# Antibody variants against a Eubacteriales DNA-binding helix-turn-helix protein

Target sequence: METINERIAWCIKDAGIKKAEFARRLNLSQPFVSELCSGKNNPSDRTIADICREFNISELWLRTGEGEPHIQRDEDEEFLEVMEQIHMSDDDLIKRIIKAYWFMEDDEKAAIRKLIDGFTKK

Starting antibody Fv, numbered sequentially along each chain: VH: EVQLVESGGGLVQPGRSLRLSCTASGFTFSKYFMDWVRQAPGKGLEWVAEIMSEKYNYHTEYAESVKGRFTISRDDSKSIVYLQMNSLRTEDTALYYCTRRQLGRGRYSSQYGMGVWGKGTTVTVSS VL: DIQMTQSPSSVSASVGDRVTITCRASQSDYVLVNWYQQKPGKAPKLLIYKDDILQSGVPSRFSGSGSGTDFTLTISSLQPEDFASYFCQQDWDDPSTFGGGTKVEME

A model of the two together, with the target as the first chain:
């Protein structure tokens, strides 16, 4: 990808969301986002910062193409983001699983850990 | 059980107005985008309008053929989506479906496709 | 607006046949396509969303693929309950638009 405009288009596809939803998260219009993707317009420094913050994109990569597109997040930050997404979801099963595990006795937790370790080993 | 039930269709003369309602149940209504899709007799599907959730400040979009004449709205406290149809034309004659978006997996919880459909309510515009 | 050209408009097939339905988008920017099945007198049913993700409860004989402007729905071995009309939908750019439909009927 040779231009910032092409990298913006890639960000939308990588996020796996509709163009209109991408625009709304950035408080932009869909026609303006289309112009950014096509090269008819270029992003301001504020728009670049907003994209990078909202979609976890490296500003160096977005501006220059150098490095990796995504910022490596610290494990605690990633965990908190996942927990927020779970909280906002309609999936009551995962919420019940988390609560059930949290209130288990230590020997019950150990049994669950052994089971999970079995699924993840090769 | 997830259900969408449309009402408010009928026979109406050109230039008149109708208001369609869609009552939702069995899911957390406020989290979902809601859409209207119509199907003229013997024809294909046409997307009409969408209203996003509170997270997106209830942003709305319309098909060009209805823009300025139709208004989509929602009342999250009652789990109802509405379609106010003004200045009706004969080409608006169709079965109108209320639809709920499919909530996508992934980091951004985006909404694609119409995962749940009502049975539709018929609007006939003729003189 | 992105136009979706769906083909064929109809196909005659027998139980067990492989059926392929195609949609072509009028533009090549990042289009995402959903597929629907509709039986006479019934509401459409979502089969596949975001090009290739199978909706819960849909049999694995249905699959979607595509890239650029060309998208396909494939039924690997047609069953009696699969005789219906099928619609593609681009759901990337507003306004969302549907293909004209493909009727799959018994030979």
């Amino acid at each position: 990808m040779e231009t910032i405009n092409e990298r913006i288009a890639w960000c939308i596809k990588d996020a796996g969301i509709k163009k209109a939803e991408f625009a709304r998260r950035l408080n932009l219009s869909q026609p303006f986002v289309s112009e950014l993707c096509s090269g008819k317009n270029n992003p301001s420094d504020r728009t670049i910062a907003d994209i990078c913050r909202e979609f976890n994109i490296s500003e160096l990569w977005l501006r220059t193409g150098e490095g990796e597109p995504h910022i490596q997040r610290d494990e605690d930050e990633e965990f908190l983001e996942v927990m927020e997404q779970i909280h906002m979801s309609d999936d009551d099963l995962i919420k019940r699983i988390i609560k059930a595990y949290w209130f288990m006795e230590d020997d019950e937790k150990a049994a669950i850990r052994k089971l999970i370790d079995g699924f993840t080993k090769k | 059980e997830v259900q969408l039930v449309e009402s408010g269709g009928g026979l109406v003369q050109p230039g008149r107005s109708l208001r369609l309602s869609c009552t939702a149940s069995g899911f957390t209504f406020s989290k979902y985008f809601m859409d209207w899709v119509r199907q003229a007799p013997g024809k294909g599907l046409e997307w009409v309008a969408e209203i996003m959730s509170e997270k997106y400040n209830y942003h709305t979009e319309y098909a060009e053929s209805v823009k300025g004449r139709f208004t989509i709205s929602r009342d999250d406290s009652k789990s109802i989506v509405y379609l106010q149809m003004n200045s009706l034309r004969t080409e608006d004659t169709a079965l109108y479906y209320c639809t709920r978006r499919q909530l996508g997996r992934g980091r951004y919880s985006s909404q694609y496709g119409m995962g749940v459909w009502g049975k539709g309510t018929t609007v006939t515009v003729s003189s | 607006d992105i136009q979706m050209t769906q083909s064929p408009s109809s196909v005659s097939a027998s139980v067990g046949d492989r059926v392929t339905i195609t949609c072509r988008a009028s533009q090549s920017d990042y289009v995402l396509v959903n597929w629907y099945q509709q039986k006479p007198g019934k509401a459409p049913k979502l089969l596949i969303y975001k090009d290739d993700i199978l909706q819960s409860g849909v049999p694995s004989r249905f699959s979607g693929s595509g890239s650029g402007t060309d998208f396909t729905l494939t039924i690997s071995s047609l069953q009696p309950e699969d005789f219906a009309s099928y619609f593609c939908q681009q759901d990337w750019d507003d306004p969302s638009t549907f293909g004209g439909g493909t009727k799959v009927e018994m030979e």

All structures here were predicted, and every binding outcome was computed from their interfaces rather than measured.

## Heavy leucine 103 to glutamine, light aspartate 29 to lysine

The first mutant changed heavy leucine 103 to glutamine in CDR-H3 and light aspartate 29 to lysine in CDR-L1. Neither original residue touched the target consistently.

The pair gave a predicted gain and became the running best. Heavy Gln103 lay against target Met88, while light Lys29 found no lasting partner. The methionine contact may have helped, but the gain could not be assigned to either replacement alone.

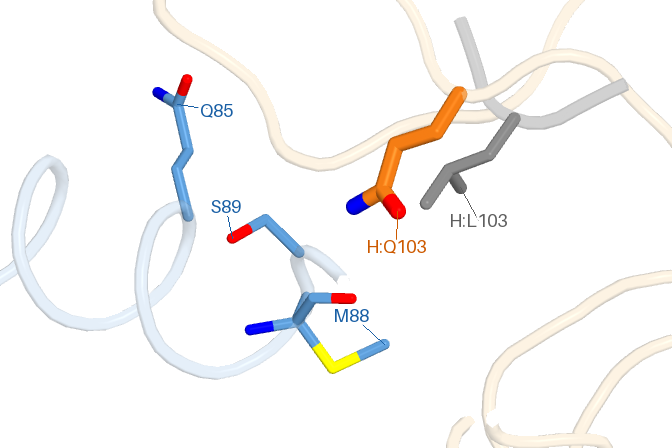
Heavy leucine 103 (gray) to glutamine (orange), with target Gln85, Met88 and Ser89 (blue). Only one of the repeated predictions is pictured each time, with dashes for its possible hydrogen bonds; a bond that most other predictions lack is treated as absent in the text.

## Heavy lysine 31 to glycine

In CDR-H1, changing heavy lysine 31 to glycine removed a side chain that rested on target His87 and Met88.

Predicted binding was stronger, and the replacement was kept. Glycine only grazed Met88, but heavy Arg100 formed a salt bridge with target Asp90, heavy Arg107 reached target His70, and heavy Tyr108 hydrogen-bonded to target Asn56. Any benefit was probably indirect, since the contacts at position 31 did not explain it.

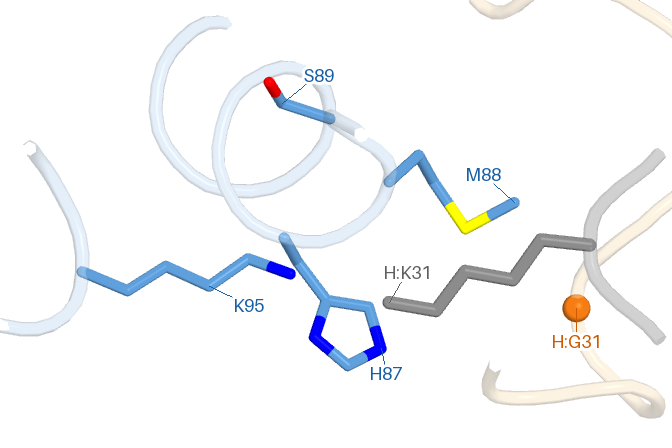
Heavy lysine 31 to glycine, with target His87, Met88, Ser89 and Lys95.

## Heavy tyrosine 112 to valine

Heavy tyrosine 112, which covered target Gly16, Ile17 and Lys18 from CDR-H3, was changed to valine.

This was predicted to improve binding, and the mutant became the running best. Valine held only Ile17, which light Leu32 now touched as well, and heavy Thr28 met target Met88. A compact hydrophobic side chain may have let both chains settle around the isoleucine.

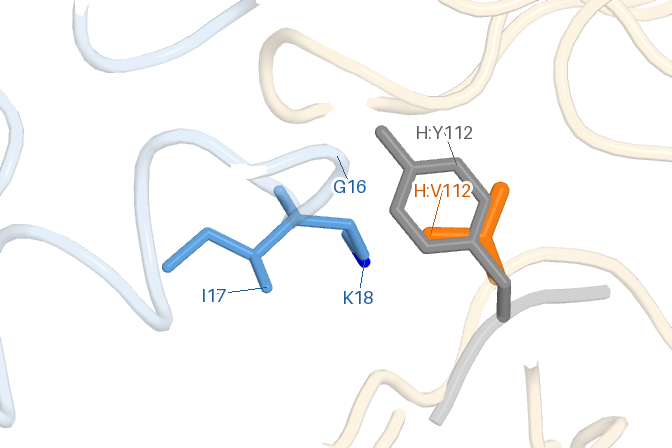
Heavy tyrosine 112 to valine, with target Gly16, Ile17 and Lys18.

## Heavy tyrosine 56 to arginine

In CDR-H2, heavy tyrosine 56 was changed to arginine. The tyrosine had hydrogen-bonded to target Glu21 and lain along the helix bearing Glu21, Arg24 and Arg25.

A predicted loss followed, so tyrosine stayed. Arginine made a salt bridge with Glu21 but brought its positive charge near Arg24, and heavy Phe33 lost contact with Glu21. A neutral ring probably suited this patch of mixed charge better.

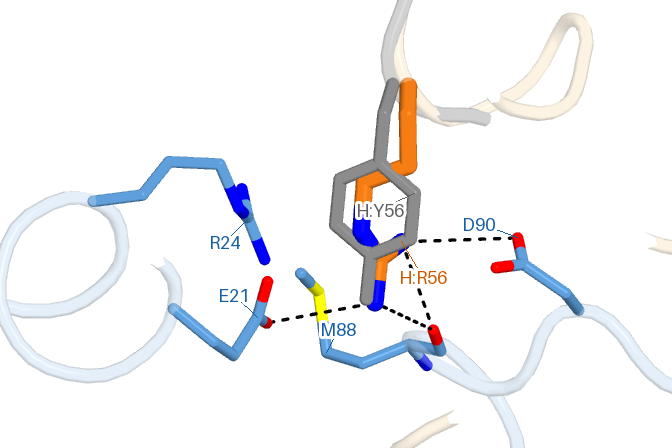
Heavy tyrosine 56 to arginine, with the old binder overlaid on the new pose near target Glu21 and Arg24.

## Heavy glycine 31 to lysine, light tyrosine 30 to phenylalanine

This mutant returned heavy glycine 31 to lysine and changed light tyrosine 30 to phenylalanine. The glycine had skimmed target Met88, and the CDR-L1 tyrosine had rested on target Ala9, Trp10 and Lys13.

Predicted binding was about the same, and neither replacement was kept. Lysine regained target His87 and Met88, while phenylalanine preserved the ring's contacts. Lysine at heavy 31 thus carried no clear cost in this pairing.

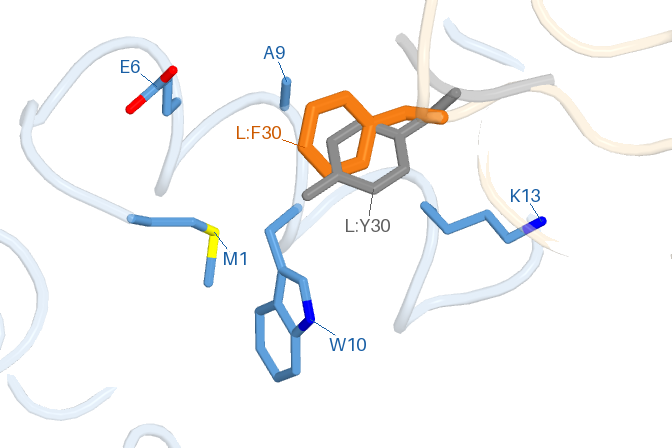
Light tyrosine 30 to phenylalanine, with target Ala9, Trp10 and Lys13.

## Heavy tyrosine 108 to glycine

Heavy tyrosine 108 in CDR-H3 was changed to glycine. Its ring had sat among target Ala15, Phe55 and Arg73, with hydrogen bonds to Asn56 and the Phe55 backbone.

The replacement was predicted to impair binding and was dropped. Glycine merely brushed Ala15, and neighbouring heavy Arg107 lost target Asp14 and His70. The tyrosine likely anchored this stretch of loop through both packing and hydrogen bonding.

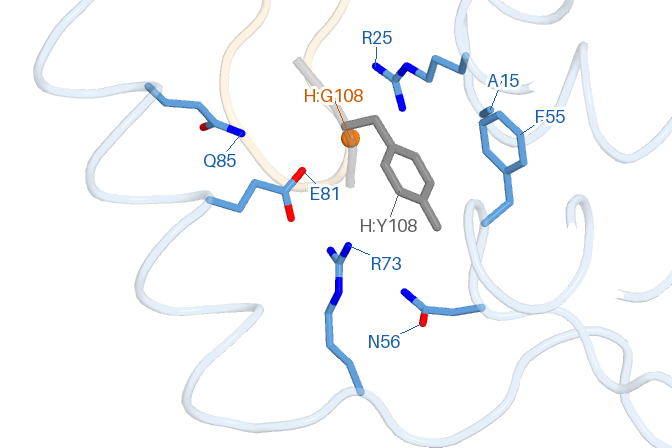
Heavy tyrosine 108 to glycine, with target Ala15, Phe55, Asn56 and Arg73.

## Heavy glutamine 103 to leucine, heavy glycine 106 to threonine

Within CDR-H3, heavy glutamine 103 to leucine was paired with heavy glycine 106 to threonine. Glutamine had touched target Met88, and the glycine backbone had hydrogen-bonded to target Gln85.

The prediction hardly moved, and the running best stood. Leucine lay against Gln85 and Met88, whereas threonine lost the hydrogen bond and only grazed target Ala15 and Gln85. The two effects may have offset each other.

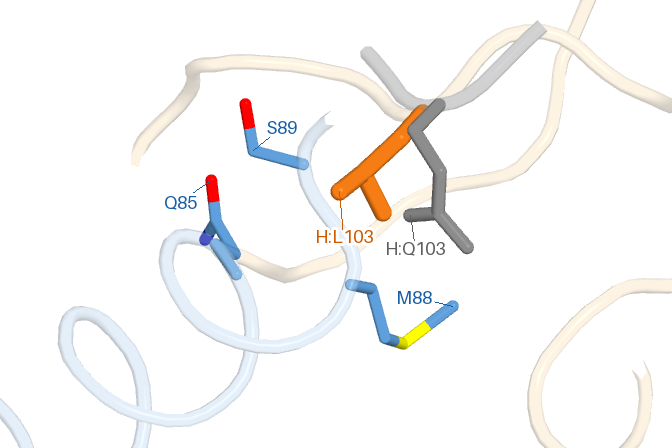
Heavy glutamine 103 to leucine, with target Gln85, Met88 and Ser89.

## Heavy glycine 106 to serine

Changing heavy glycine 106 to serine added a small side chain where the loop backbone bonded to target Gln85.

Predicted binding was far weaker, and glycine was retained. The Gln85 bond survived, but heavy Arg107 lost its backbone bond to target Arg73, and heavy Thr28 and Tyr32 stopped packing against target Met88. With the rest of the loop unchanged, even a small side chain may have disturbed its fit.

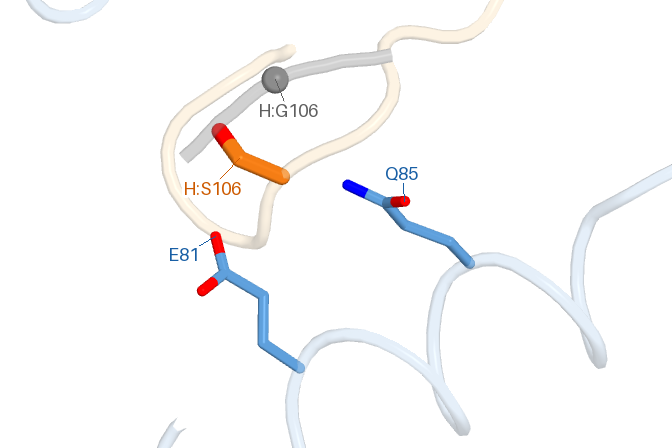
Heavy glycine 106 to serine, with target Glu81 and Gln85.

## Light aspartate 91 to tyrosine, light tryptophan 92 to glutamate

In CDR-L3, light aspartate 91 to tyrosine accompanied light tryptophan 92 to glutamate. Aspartate had scarcely reached target Lys18, while tryptophan had covered target Ile12 and Lys19 and shared a backbone hydrogen bond with the latter.

The result was a predicted loss, and both were discarded. Tyrosine leaned on Lys18, and glutamate kept the backbone bond without the packing. Losing the broad indole surface was a plausible cause, although neither replacement was tested alone.

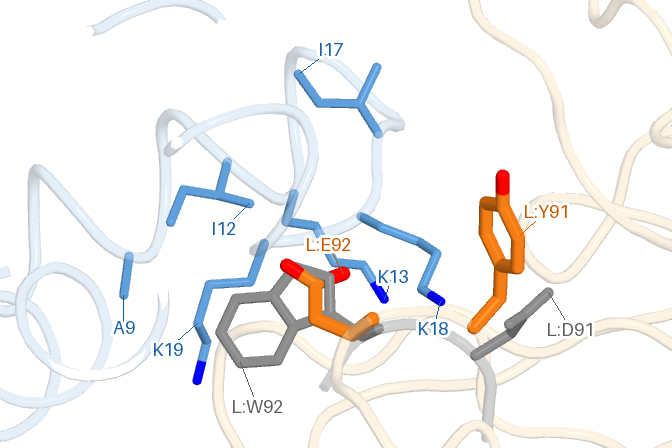
Light aspartate 91 to tyrosine and tryptophan 92 to glutamate, with target Ile12, Lys18 and Lys19.

## Heavy glycine 106 to glutamine, heavy serine 109 to glycine

This mutant changed heavy glycine 106 to glutamine and heavy serine 109 to glycine. Both old residues had contacted target Gln85, and the serine backbone had bonded to target Glu81.

A large predicted loss left the running best in place. Heavy Gln106 kept the backbone bond to Gln85, but Gly109 only brushed target Glu21, and heavy Arg107 traded its contacts with target Asp14, His70 and Arg73 for one with Glu81. The loop had apparently shifted, through either replacement or both.

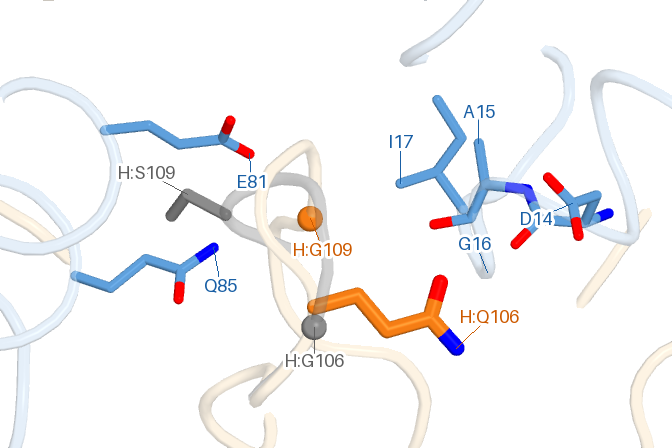
Heavy glycine 106 to glutamine and serine 109 to glycine, with target Asp14, Glu81 and Gln85.

## Light tyrosine 30 to phenylalanine

On its own, light tyrosine 30 to phenylalanine removed the hydroxyl from the ring lying on target Ala9, Trp10 and Lys13.

Predicted binding was essentially unchanged, and tyrosine remained. Phenylalanine touched the same residues, suggesting that this helix face needed the ring more than its hydroxyl.

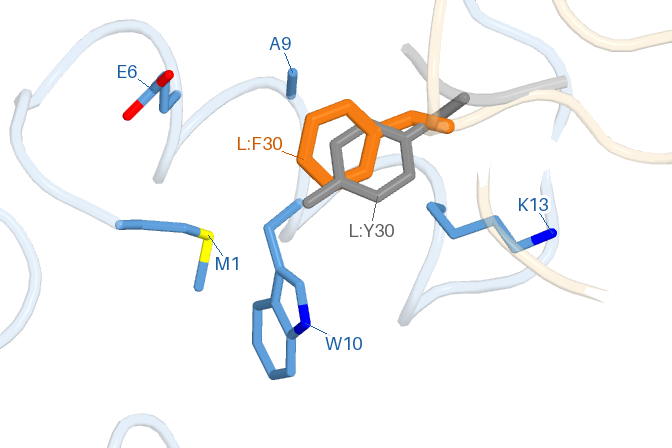
Light tyrosine 30 to phenylalanine, with target Glu6, Ala9, Trp10 and Lys13.

## Light lysine 50 to tyrosine

In CDR-L2, light lysine 50, which made only glancing contact with target Gly16, was changed to tyrosine.

Predicted binding weakened, so the mutant was set aside. Tyrosine pressed against target Lys13 and Gly16 and bonded to the Lys13 backbone. However, heavy Tyr108 lost target Asn56 and Arg73, and heavy Ser109 lost target Glu81. The bulky ring may have won local contacts at the expense of CDR-H3.

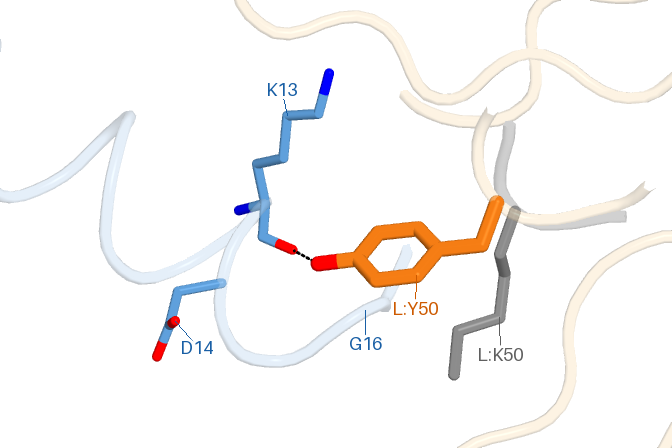
Light lysine 50 to tyrosine, with target Lys13, Asp14 and Gly16.

## Light tyrosine 30 to phenylalanine, light leucine 32 to isoleucine

Light tyrosine 30 to phenylalanine was combined with light leucine 32 to isoleucine in CDR-L1. Tyrosine had touched target Ala9, Trp10 and Lys13, and leucine target Lys13, Gly16 and Ile17.

Neither gain nor loss was predicted, and the pair was not carried forward. All those contacts persisted except that with Ile17, so this surface seemed to tolerate conservative hydrophobic changes.

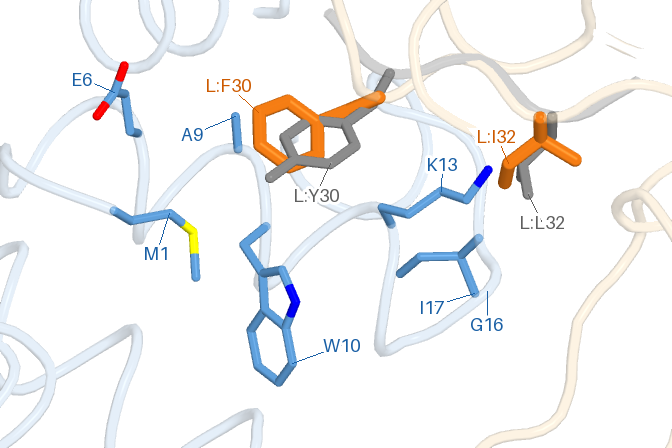
Light tyrosine 30 to phenylalanine and leucine 32 to isoleucine, with target Trp10, Lys13, Gly16 and Ile17.

## Heavy tyrosine 108 to leucine, light aspartate 93 to tyrosine

Heavy tyrosine 108 to leucine came with light aspartate 93 to tyrosine. The old tyrosine had engaged target Ala15, Phe55, Asn56 and Arg73, and the CDR-L3 aspartate had formed a salt bridge with target Lys19.

Together they were predicted to impair binding greatly, and neither was kept. The complex could not be modelled reliably, leaving the new contacts unknown. Leucine's side chain cannot hydrogen-bond and tyrosine lacks a negative charge, so either could have contributed.

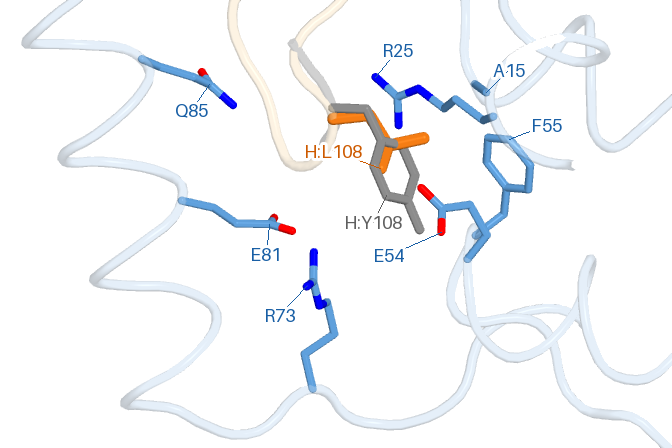
Heavy tyrosine 108 to leucine, with target Ala15, Phe55 and Arg73.

## Heavy glutamine 103 to asparagine

Changing heavy glutamine 103 to asparagine shortened the side chain resting on target Met88.

Predicted binding stayed level, and glutamine was retained. Asparagine still touched Met88 and added a hydrogen bond to its backbone. Such a bond may bring little when it merely replaces one to water.

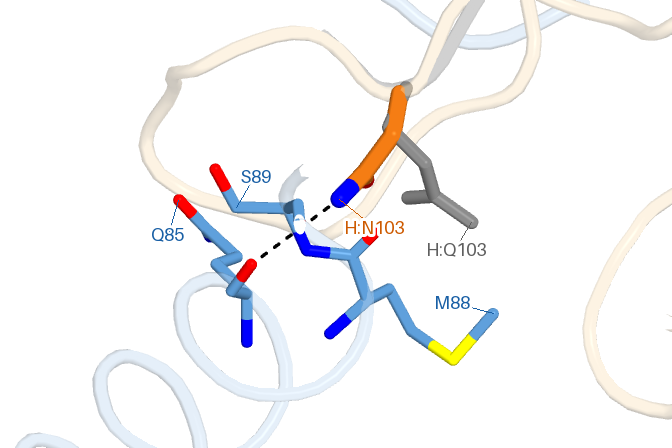
Heavy glutamine 103 to asparagine, with target Gln85, Met88 and Ser89.

## Heavy glycine 106 to leucine

Heavy glycine 106 to leucine placed a hydrophobic side chain at the backbone contact with target Gln85.

The predicted loss was large, and glycine stayed. Leucine only skimmed target Glu81 and Gln85, while heavy Arg107 lost its bonds to target Asp14 and Arg73. As with serine, the added side chain probably unsettled the surrounding loop.

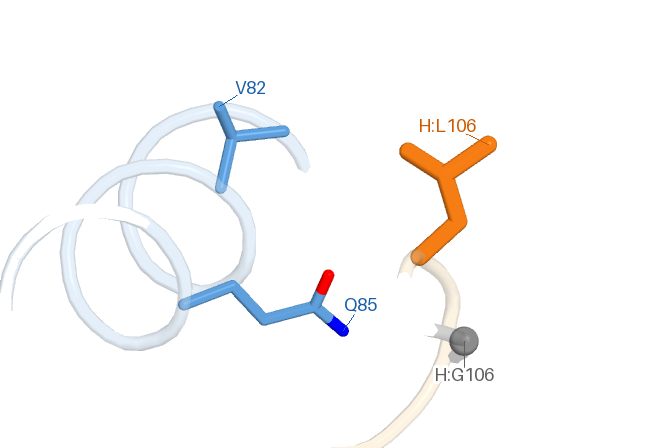
Heavy glycine 106 to leucine, with target Val82 and Gln85.

## Heavy glycine 106 to threonine, light leucine 32 to isoleucine

This mutant joined heavy glycine 106 to threonine with light leucine 32 to isoleucine. Glycine had bonded to target Gln85, and leucine had touched target Lys13, Gly16 and Ile17.

Predicted binding was much weaker, and the running best held. Both new residues kept those contacts, but heavy Arg107 lost target Asp14 and His70, and heavy Val112 lost Ile17. Each replacement had appeared in a neutral pair, so context evidently mattered, though the other results at heavy 106 made threonine the likelier cause.

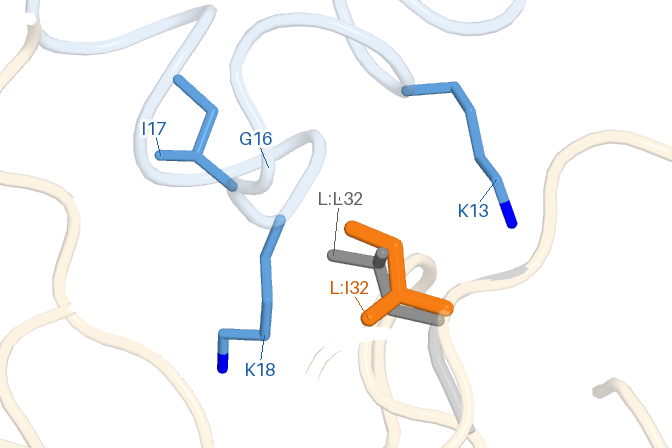
Light leucine 32 to isoleucine, with target Lys13, Gly16, Ile17 and Lys18.

## The overall best design

The best design carried heavy Gly31, Gln103 and Val112 and light Lys29. Its predicted binding was far stronger than the starting design's, with moderate confidence in the modelled interface.

Final sequence: VH: EVQLVESGGGLVQPGRSLRLSCTASGFTFSGYFMDWVRQAPGKGLEWVAEIMSEKYNYHTEYAESVKGRFTISRDDSKSIVYLQMNSLRTEDTALYYCTRRQQGRGRYSSQVGMGVWGKGTTVTVSS VL: DIQMTQSPSSVSASVGDRVTITCRASQSKYVLVNWYQQKPGKAPKLLIYKDDILQSGVPSRFSGSGSGTDFTLTISSLQPEDFASYFCQQDWDDPSTFGGGTKVEME

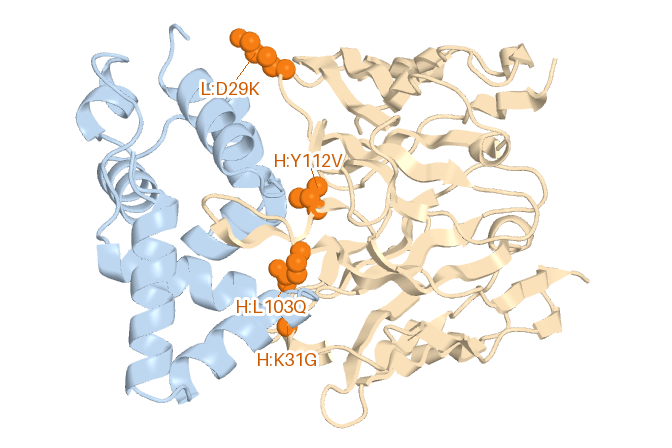
The final complex, with the target pale blue, the binder pale orange and side chains that differ from the start as orange spheres.

## What this target wants from a binder

The predictions favored tyrosines that both packed and hydrogen-bonded: heavy 56 at target Glu21 and Arg24, and heavy 108 at target Phe55 and Asn56. Around target Ile17 they preferred compact valine at heavy 112, beside an aliphatic residue at light 32. Tyrosine or phenylalanine served at light 30, and either amide at heavy 103 against target Met88. Glycine was favored at heavy 31, although restoring lysine in a later pair made little difference.

Light Trp92 supplied broad packing, and acidic heavy Glu50 and light Asp93 and Asp94 paired with target Lys18 and Lys19, though none of these was tested alone.

The predictions argued against arginine at heavy 56 beside target Arg24, tyrosine at light 50, and removing the ring at heavy 108. They most strongly favored keeping glycine at heavy 106, where a side chain was tolerated only as threonine alongside heavy Leu103. New local contacts generally brought no predicted benefit when heavy Arg107 or Tyr108 lost their partners.